The target, a YbjN domain-containing protein from Pseudomonadota: MFVSVNRQTATGGQCCEVEVWMQGSDKVVKGLSAQQLEDWLDQAGIRHERCGDCDGYHFAELEAMVEGMECRLFFEQDVILISTEMEIRPAAILPAVAETARLNMEFTNLKIFVDLNDQTMPHLVMGDTLSLRAGLTFEQLLNFIQETLNTTQLVIEDCQRMGYLYSDEQEPDTLH

The starting design, a 73-residue minibinder: AYDIIYRFERIFLRIFRYYKRRYNNGKLTKRQRKDFNKFYKYYEKFRKFFKKKKGGKKARKIFLKFFREFFLP

The two are predicted to dock like this:
Amino acid sequence: MFVSVNRQTATGGQCCEVEVWMQGSDKVVKGLSAQQLEDWLDQAGIRHERCGDCDGYHFAELEAMVEGMECRLFFEQDVILISTEMEIRPAAILPAVAETARLNMEFTNLKIFVDLNDQTMPHLVMGDTLSLRAGLTFEQLLNFIQETLNTTQLVIEDCQRMGYLYSDEQEPDTLH
Amino acid sequence: AYDIIYRFERIFLRIFRYYKRRYNNGKLTKRQRKDFNKFYKYYEKFRKFFKKKKGGKKARKIFLKFFREFFLP
């Protein structure tokens, strides 16, 4: 996130441009379009890939933490949803269910649950939504994405530490 | 009574299906195989009680032992 230029220069010209830039970033956009969303993601330097089989945008950097994990932004009429889904070991099903109350209390911006669909593998699902009904600024979008992905990463790290994932890196051989 | 017993069977069947699918597709890793072997030991015992549609104390005892030995702390 590039933010203030005021800290970099003693020239008045650069300070003026930073103020205009920051004020323009605070403009409320009502009826955000998919193109505007993509432009804002590019402006923020957030890597994203449009899903070929879904209507979402993938956050590839976070997905790299766990093989097969999906971390997606969905853009619907009046809401943005960020949803992360990762496979967990069947041995982790019950302890993960038991942990959801603590995880939801610790990470109050997320909704976290275990998905036990009979036709799919067990998953831990976590997500957060942002309402667009009052409009949205660039900074609000950026803060929402950053906060959601940061807390999601912390949950993933907890799951790795607790041994809930097959993709967890096993203890390396002591030869290293 | 049947609903309670059927819920235990459903959990066991879901875990069995997970490992069996990976086994059939040749995708069962060493770590997954270790978990599956541990699970299967209890699944076979539990399956005999479900096949006879007997529940109660013996089925609960096996399920509690499975809980302690298969699921992570």
């Amino acid at each position: 996130m590039f933010v203030s230029v005021n800290r970099q220069t003693a020239t008045g010209g650069q300070c003026c441009e930073v103020e205009v830039w920051m004020q323009g970033s605070d403009k409320v956009v009502k009826g955000l379009s998919a193109q505007q969303l993509e432009d804002w993601l590019d402006q923020a330097g957030i890597r994203h890939e449009r899903c070929g089989d879904c209507d979402g945008y993938h956050f590839a950097e976070l997905e790299a933490m766990v093989e097969g994990m999906e971390c997606r932004l969905f853009f619907e009429q009046d809401v943005i949803l960020i949803s992360t889904e990762m496979e967990i070991r069947p041995a982790a099903i019950l302890p993960a269910v038991a942990e959801t109350a603590r995880l939801n209390m610790e990470f109050t911006n997320l909704k976290i649950f275990v998905d036990l669909n009979d036709q799919t593998m067990p998953h831990l699902v976590m997500g957060d939504t942002l309402s667009l009904r009052a409009g949205l600024t660039f900074e609000q979008l950026l803060n929402f994405i950053q906060e959601t992905l940061n807390t999601t990463q912390l949950v993933i790290e907890d799951c790795q530490r607790m041994g809930y994932l097959y993709s967890d890196e096993q203890e390396p051989d002591t030869l290293h | 009574a049947y609903d309670i017993i059927y819920r235990f069977e459903r959990i066991f069947l879901r875990i069995f299906r997970y490992y069996k699918r990976r086994y059939n597709n040749g995708k069962l890793t060493k770590r997954q195989r270790k978990d599956f072997n541990k699970f299967y030991k209890y699944y076979e015992k539990f399956r005999k009680f479900f096949k006879k549609k007997k529940g109660g104390k013996k089925a609960r005892k096996i399920f509690l032992k499975f809980f302690r030995e298969f699921f992570l702390p």

The binder's three helices meet a hydrophobic patch formed by target P90, A91, I93 and L94. Around it lie target E87, R89, Y166 and the loop from L116 to P122. All structures here are modeled, and every effect on binding is a prediction rather than a measurement.

## Design 1

Binder R14, in helix 1, forms a salt bridge with target D118 and hydrogen-bonds to the L116 backbone, while F67, in helix 3, touches target L94. What does R14L/F67I do?

It is predicted to boost binding and becomes the parent sequence. L14 rests against D118, I67 still meets L94, and binder T29 reaches target E169. The salt bridge appears dispensable, though neither mutation can take sole credit.

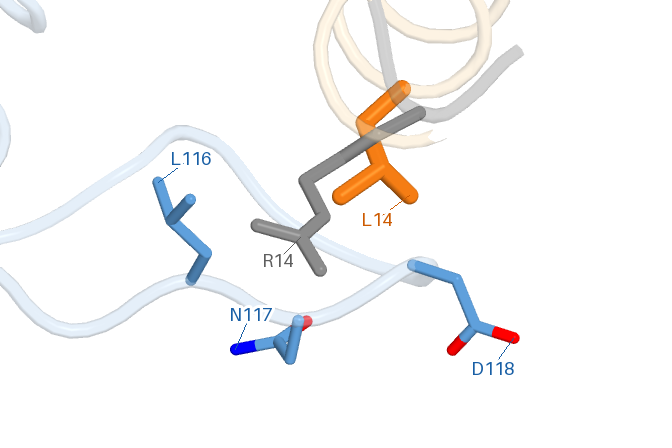
R14L beside target L116, N117 and D118, with the old side chain gray, the new one orange and target residues blue. Here and below, any dashes link polar atoms that lie close in one sampled model; the text follows the consensus of the predictions, so the two can differ.

## Design 2

Does Y23E matter, given that this helix 1 tyrosine has no lasting contact with the target?

The mutation is predicted to diminish binding. E23 also finds no partner, yet the binder shifts. Its contacts offer no direct explanation.

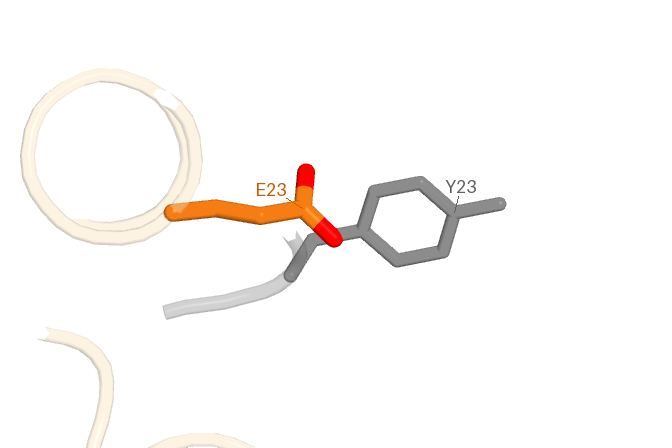
Y23E, with no target residue close enough to draw.

## Design 3

Binder T29, in a loop, touches and hydrogen-bonds to target E169. What follows from T29V?

Predicted binding diminishes sharply, and the binder cannot be placed reliably. Valine resembles threonine but lacks its hydroxyl, which may secure E169 or shape the binder's loop.

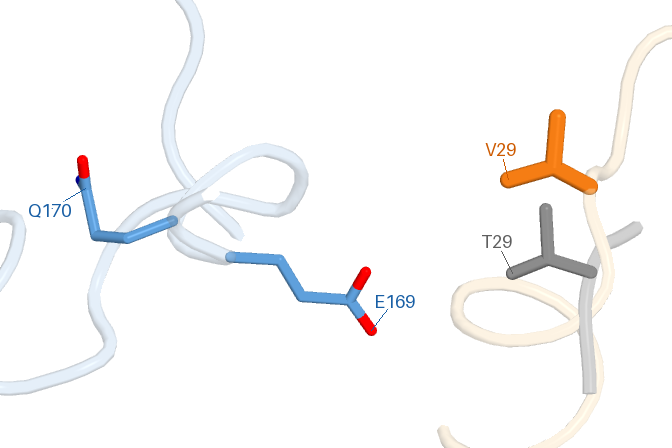
T29V near target E169 and Q170.

## Design 4

Binder L14 touches target D118. Near the binder's end, L72 lies against target R89, A91, A92 and Y164, with a backbone hydrogen bond to A91. How does L14I/L72F fare?

Binding is predicted to stay about level, and the parent sequence stands. I14 turns to target L116 and F72 to L94 and P95, so new hydrophobic contacts may offset those lost.

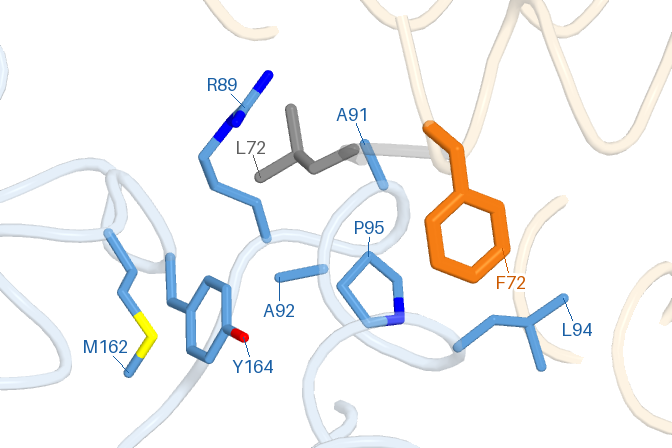
L72F among target R89, A91, A92, L94, P95 and Y164.

## Design 5

What comes of Y18H/T29S, where helix 1's Y18 touches target M121 and T29 bonds to target E169?

The pair is predicted to diminish binding. In a shifted pose, H18 hydrogen-bonds to the backbone of target T120 and M121, while S29 loses E169. The new bonds may not repay a smaller ring and a lost loop contact.

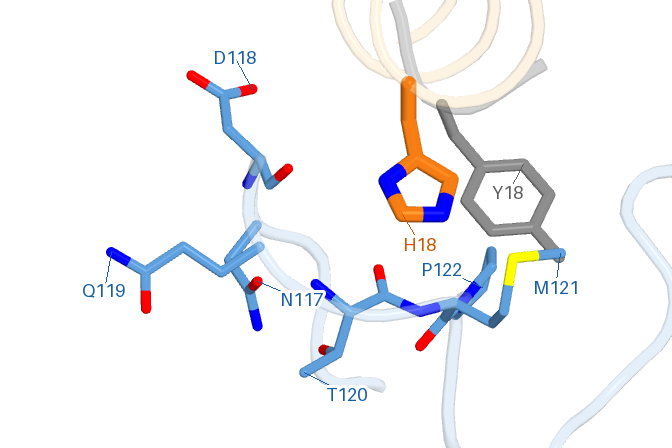
Y18H beside target N117 through P122, with the old binder overlaid on the new pose.

## Design 6

Binder R31, in helix 2, touches target Y166 and bonds to the L165 backbone, close to the like-charged R89. Binder I67 meets target L94. What is the effect of R31K/I67V?

Modeled binding diminishes. The binder moves, K31 forms salt bridges with target E67 and D168, and V67 leaves L94. Arginine's backbone bond may be worth more than the added charge pairs, but the mutations are not separated.

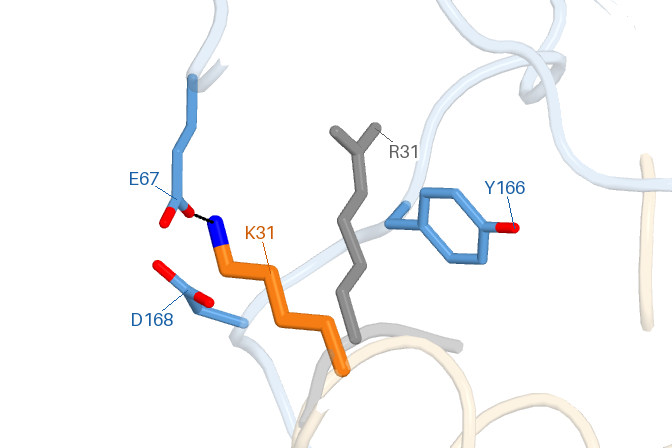
R31K with target E67, Y166 and D168, the old binder overlaid on the new pose.

## Design 7

Helix 1's F8 touches target L94, and helix 3's F70 covers target P90 and A91. What happens with F8I/F70V?

Together they are predicted to diminish binding. The pose changes, I8 loses contact, and V70 only grazes target R89 and A91. The smaller side chains probably cover the patch less well.

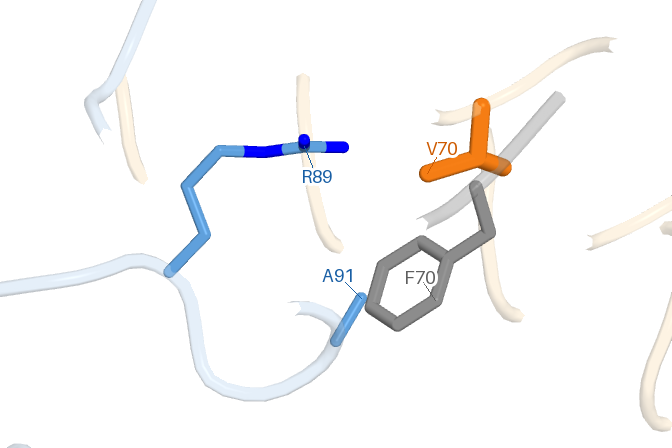
F70V near target R89 and A91, with the old binder overlaid on the new pose.

## Design 8

Binder I15, in helix 1, sits on target P90 and I93, and F71, in the tail, on target A91 and L94. How does I15L/F71I compare?

It is predicted to diminish binding greatly, and no dependable pose emerges. Both positions remain hydrophobic, so shape likely matters at one or both.

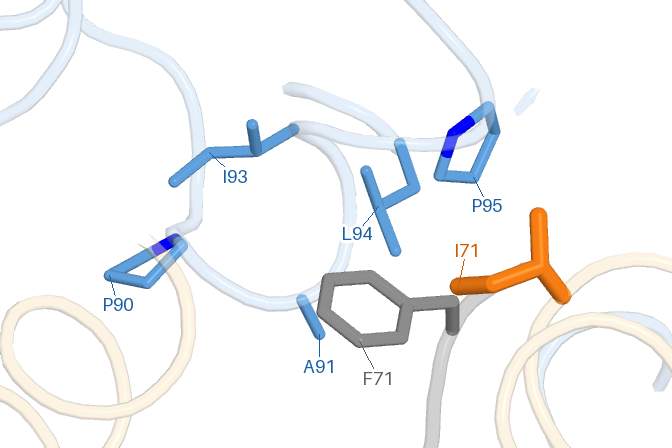
F71I beside target P90, A91, I93, L94 and P95.

## Design 9

Binder F8 meets target L94, while Y19, also in helix 1, touches target P90 and hydrogen-bonds to Y166. Where does F8W/Y19L lead?

Expected binding diminishes steeply, leaving the binder's placement uncertain. Leucine cannot supply tyrosine's hydrogen bond, and tryptophan may crowd its neighbors. Either could be responsible.

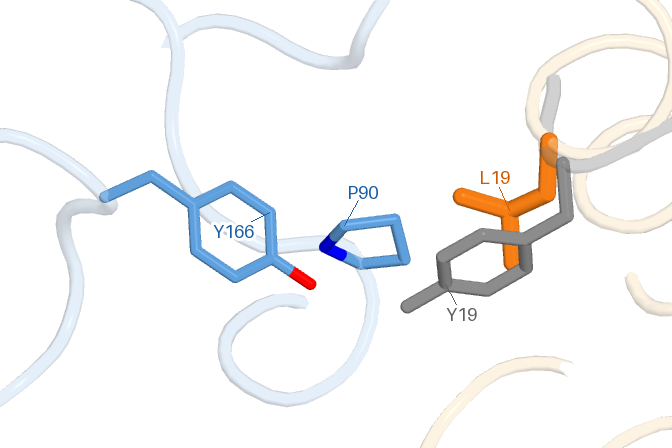
Y19L overlaid on the parent's pose, near target P90 and Y166.

## Design 10

What about Y18L/R31Y, which replaces the ring touching target M121 and the arginine engaging target L165 and Y166?

This design is predicted to diminish binding. There is no trustworthy pose to interpret, though losing the ring at 18 or the guanidinium group at 31 could contribute.

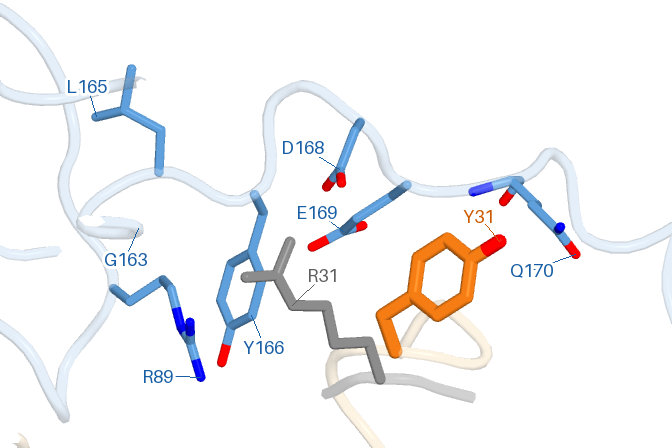
R31Y overlaid on the parent's pose, near target R89, L165, Y166 and D168.

## Design 11

Binder Y19 offers its ring to target P90 and its hydroxyl to Y166. What does Y19W do?

Binding is predicted to diminish. W19 keeps P90 and adds target M121 but makes no bond to Y166. As with leucine here, the missing hydroxyl is a plausible cause.

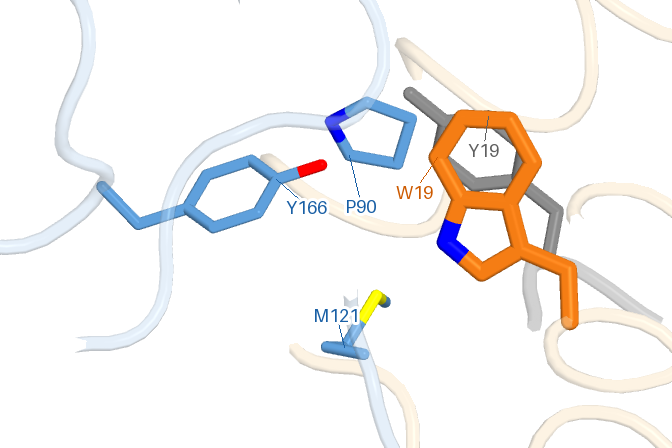
Y19W with target P90, M121 and Y166.

## Design 12

Binder R31 lies near target R89 while bonding to L165 and touching Y166. How does R31I fare?

The mutation is predicted to diminish binding. I31 retains only the Y166 contact. The backbone bond seems to outweigh any repulsion from R89, which also fits the lysine and tyrosine designs.

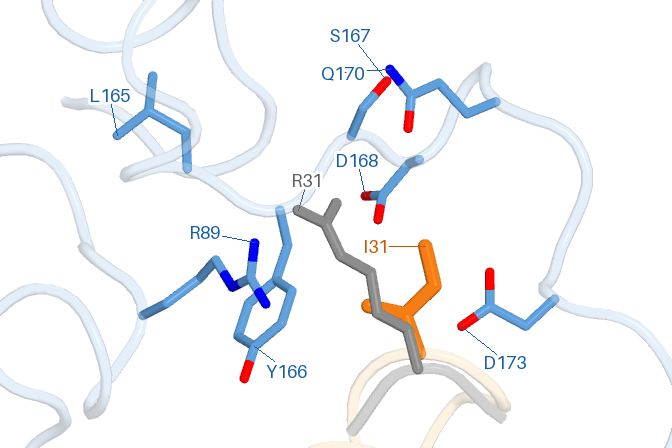
R31I among target R89, L165, Y166 and D168.

## Design 13

In helix 1, I11 makes no consistent target contact. What follows from I11Q?

Predicted binding diminishes drastically, with no reliable pose. Direct contacts do not explain this. A polar amide may disturb the binder's own packing or sit poorly beside the hydrophobic patch.

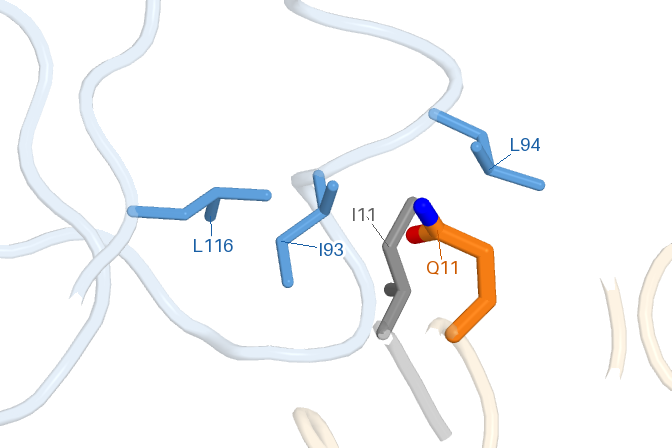
I11Q overlaid on the parent's pose, near target I93, L94 and L116.

## Design 14

Helix 1's R17 just brushes target D118, and binder I67 touches target L94. What is the effect of R17F/I67D?

Binding is predicted to be essentially unchanged, so the parent sequence stays. Neither new residue holds a contact, and the binder shifts to put I11 on L94 and I15 on target A91. Both mutated positions may be peripheral. Designs 2, 6 and 7 shift similarly, so that movement alone probably does not explain their losses.

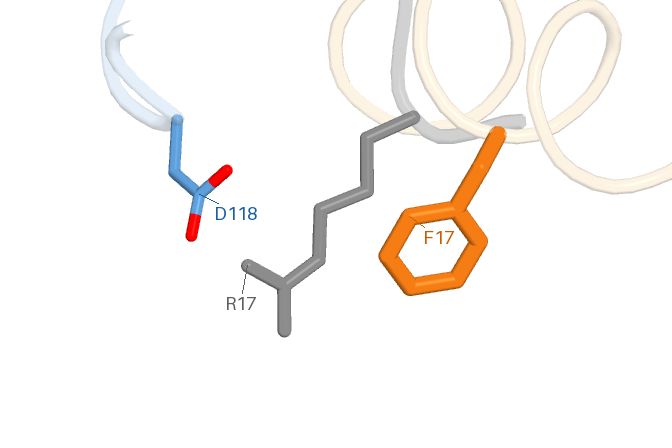
R17F near target D118.

## Design 15

With binder T29 bonded to target E169 and F71 resting on target A91 and L94, what does T29K/F71Y bring?

It is predicted to diminish binding. The binder resettles with K29 unpartnered and Y71 against target P95. The cost may come from losing the E169 bond or from bringing a hydroxyl to a nonpolar surface.

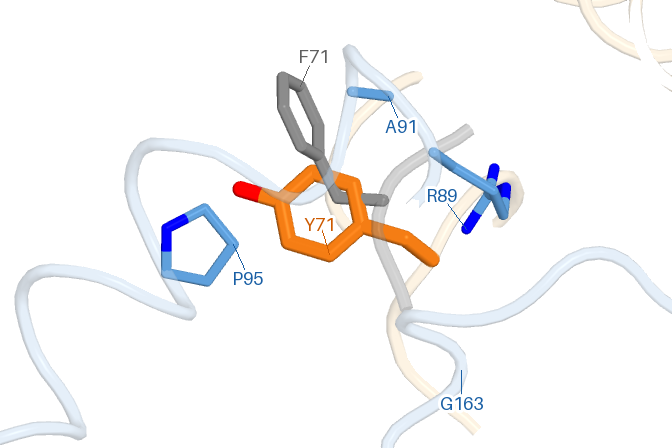
F71Y near target R89, A91, P95 and G163, with the old binder overlaid on the new pose.

## Design 16

Binder F70 and F71 together cover target P90, A91 and L94. How does F70V/F71Y compare?

Modeled binding diminishes severely, and no convincing arrangement is found. Every design altering either ring loses ground, suggesting that phenylalanine suits this patch, although neither is mutated alone.

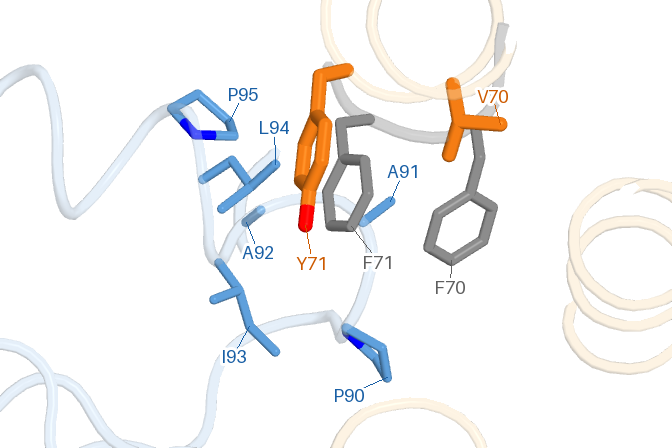
F70V/F71Y overlaid on the parent's pose, beside target P90 through P95.

## Design 17

Binder Q32, in helix 2, touches target Y166 and E169 and hydrogen-bonds to the latter. What happens with Q32M?

The mutation is predicted to boost binding and joins the parent sequence. M32 keeps only Y166, and binder F8, L14 and I15 lose contacts too. Methionine may suit the aromatic ring better than an amide does, but the contacts alone do not explain the gain.

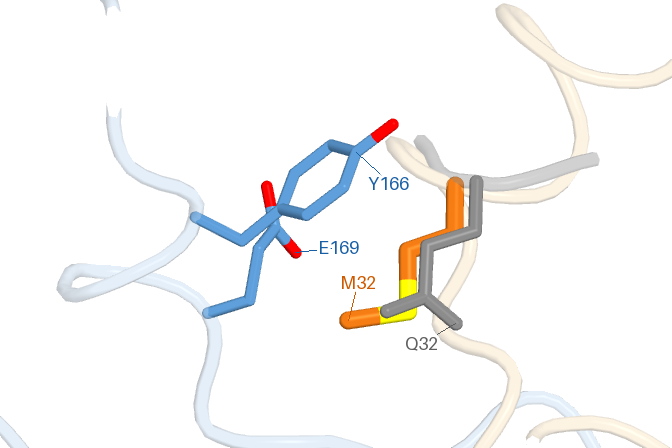
Q32M with target Y166 and E169.

## Design 18

In this parent sequence, Y18 hydrogen-bonds to target E87 and touches P90, M121, P122 and Y166. What comes of Y18W?

It is predicted to boost binding and is kept. W18 gives up E87 and Y166, adds target I93 and T120, and hydrogen-bonds to the backbone of N117 and T120. Binder L14 regains target D118. The larger indole probably links the hydrophobic patch to the neighboring loop better than tyrosine, histidine or leucine can.

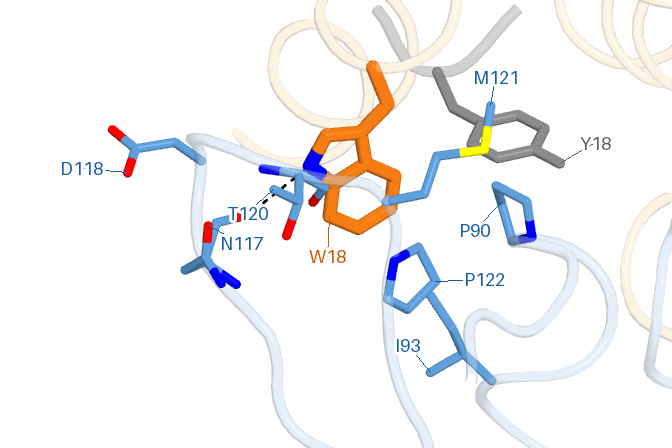
Y18W among target P90, I93, N117, T120, M121 and P122.

## What the target wants

The best design carries R14L/Y18W/Q32M/F67I and is predicted to bind far better than the start: AYDIIYRFERIFLLIFRWYKRRYNNGKLTKRMRKDFNKFYKYYEKFRKFFKKKKGGKKARKIFLKFIREFFLP

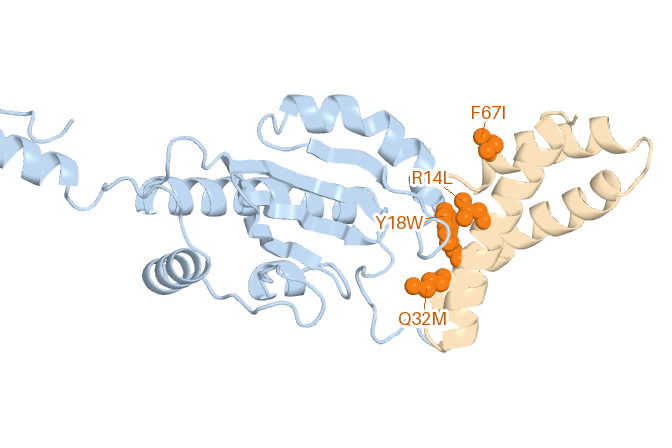
The final complex, with the target pale blue, the binder pale orange and the mutated side chains as orange spheres.

The predictions favor close hydrophobic cover of target P90 through L94, supplied by binder F70, F71 and L72, with a tryptophan at 18 that also bonds to the adjacent loop. Around target Y166, they favor binder Y19 for its hydrogen bond, M32 for nonpolar contact and R31 for reaching the backbone. Binder D35 and R22 form salt bridges with target R89 and E87, respectively, though neither is tested by mutation.

Binder positions 14, 17 and 67 appear more tolerant. The predictions argue against shrinking the rings at 18, 70 and 71, removing the hydroxyls at 19 and 29, or replacing R31, with the caveat that the evidence on ring size reductions comes from paired mutations. They also favor keeping I11 and Y23, so a residue without a steady target contact should not be assumed free to change.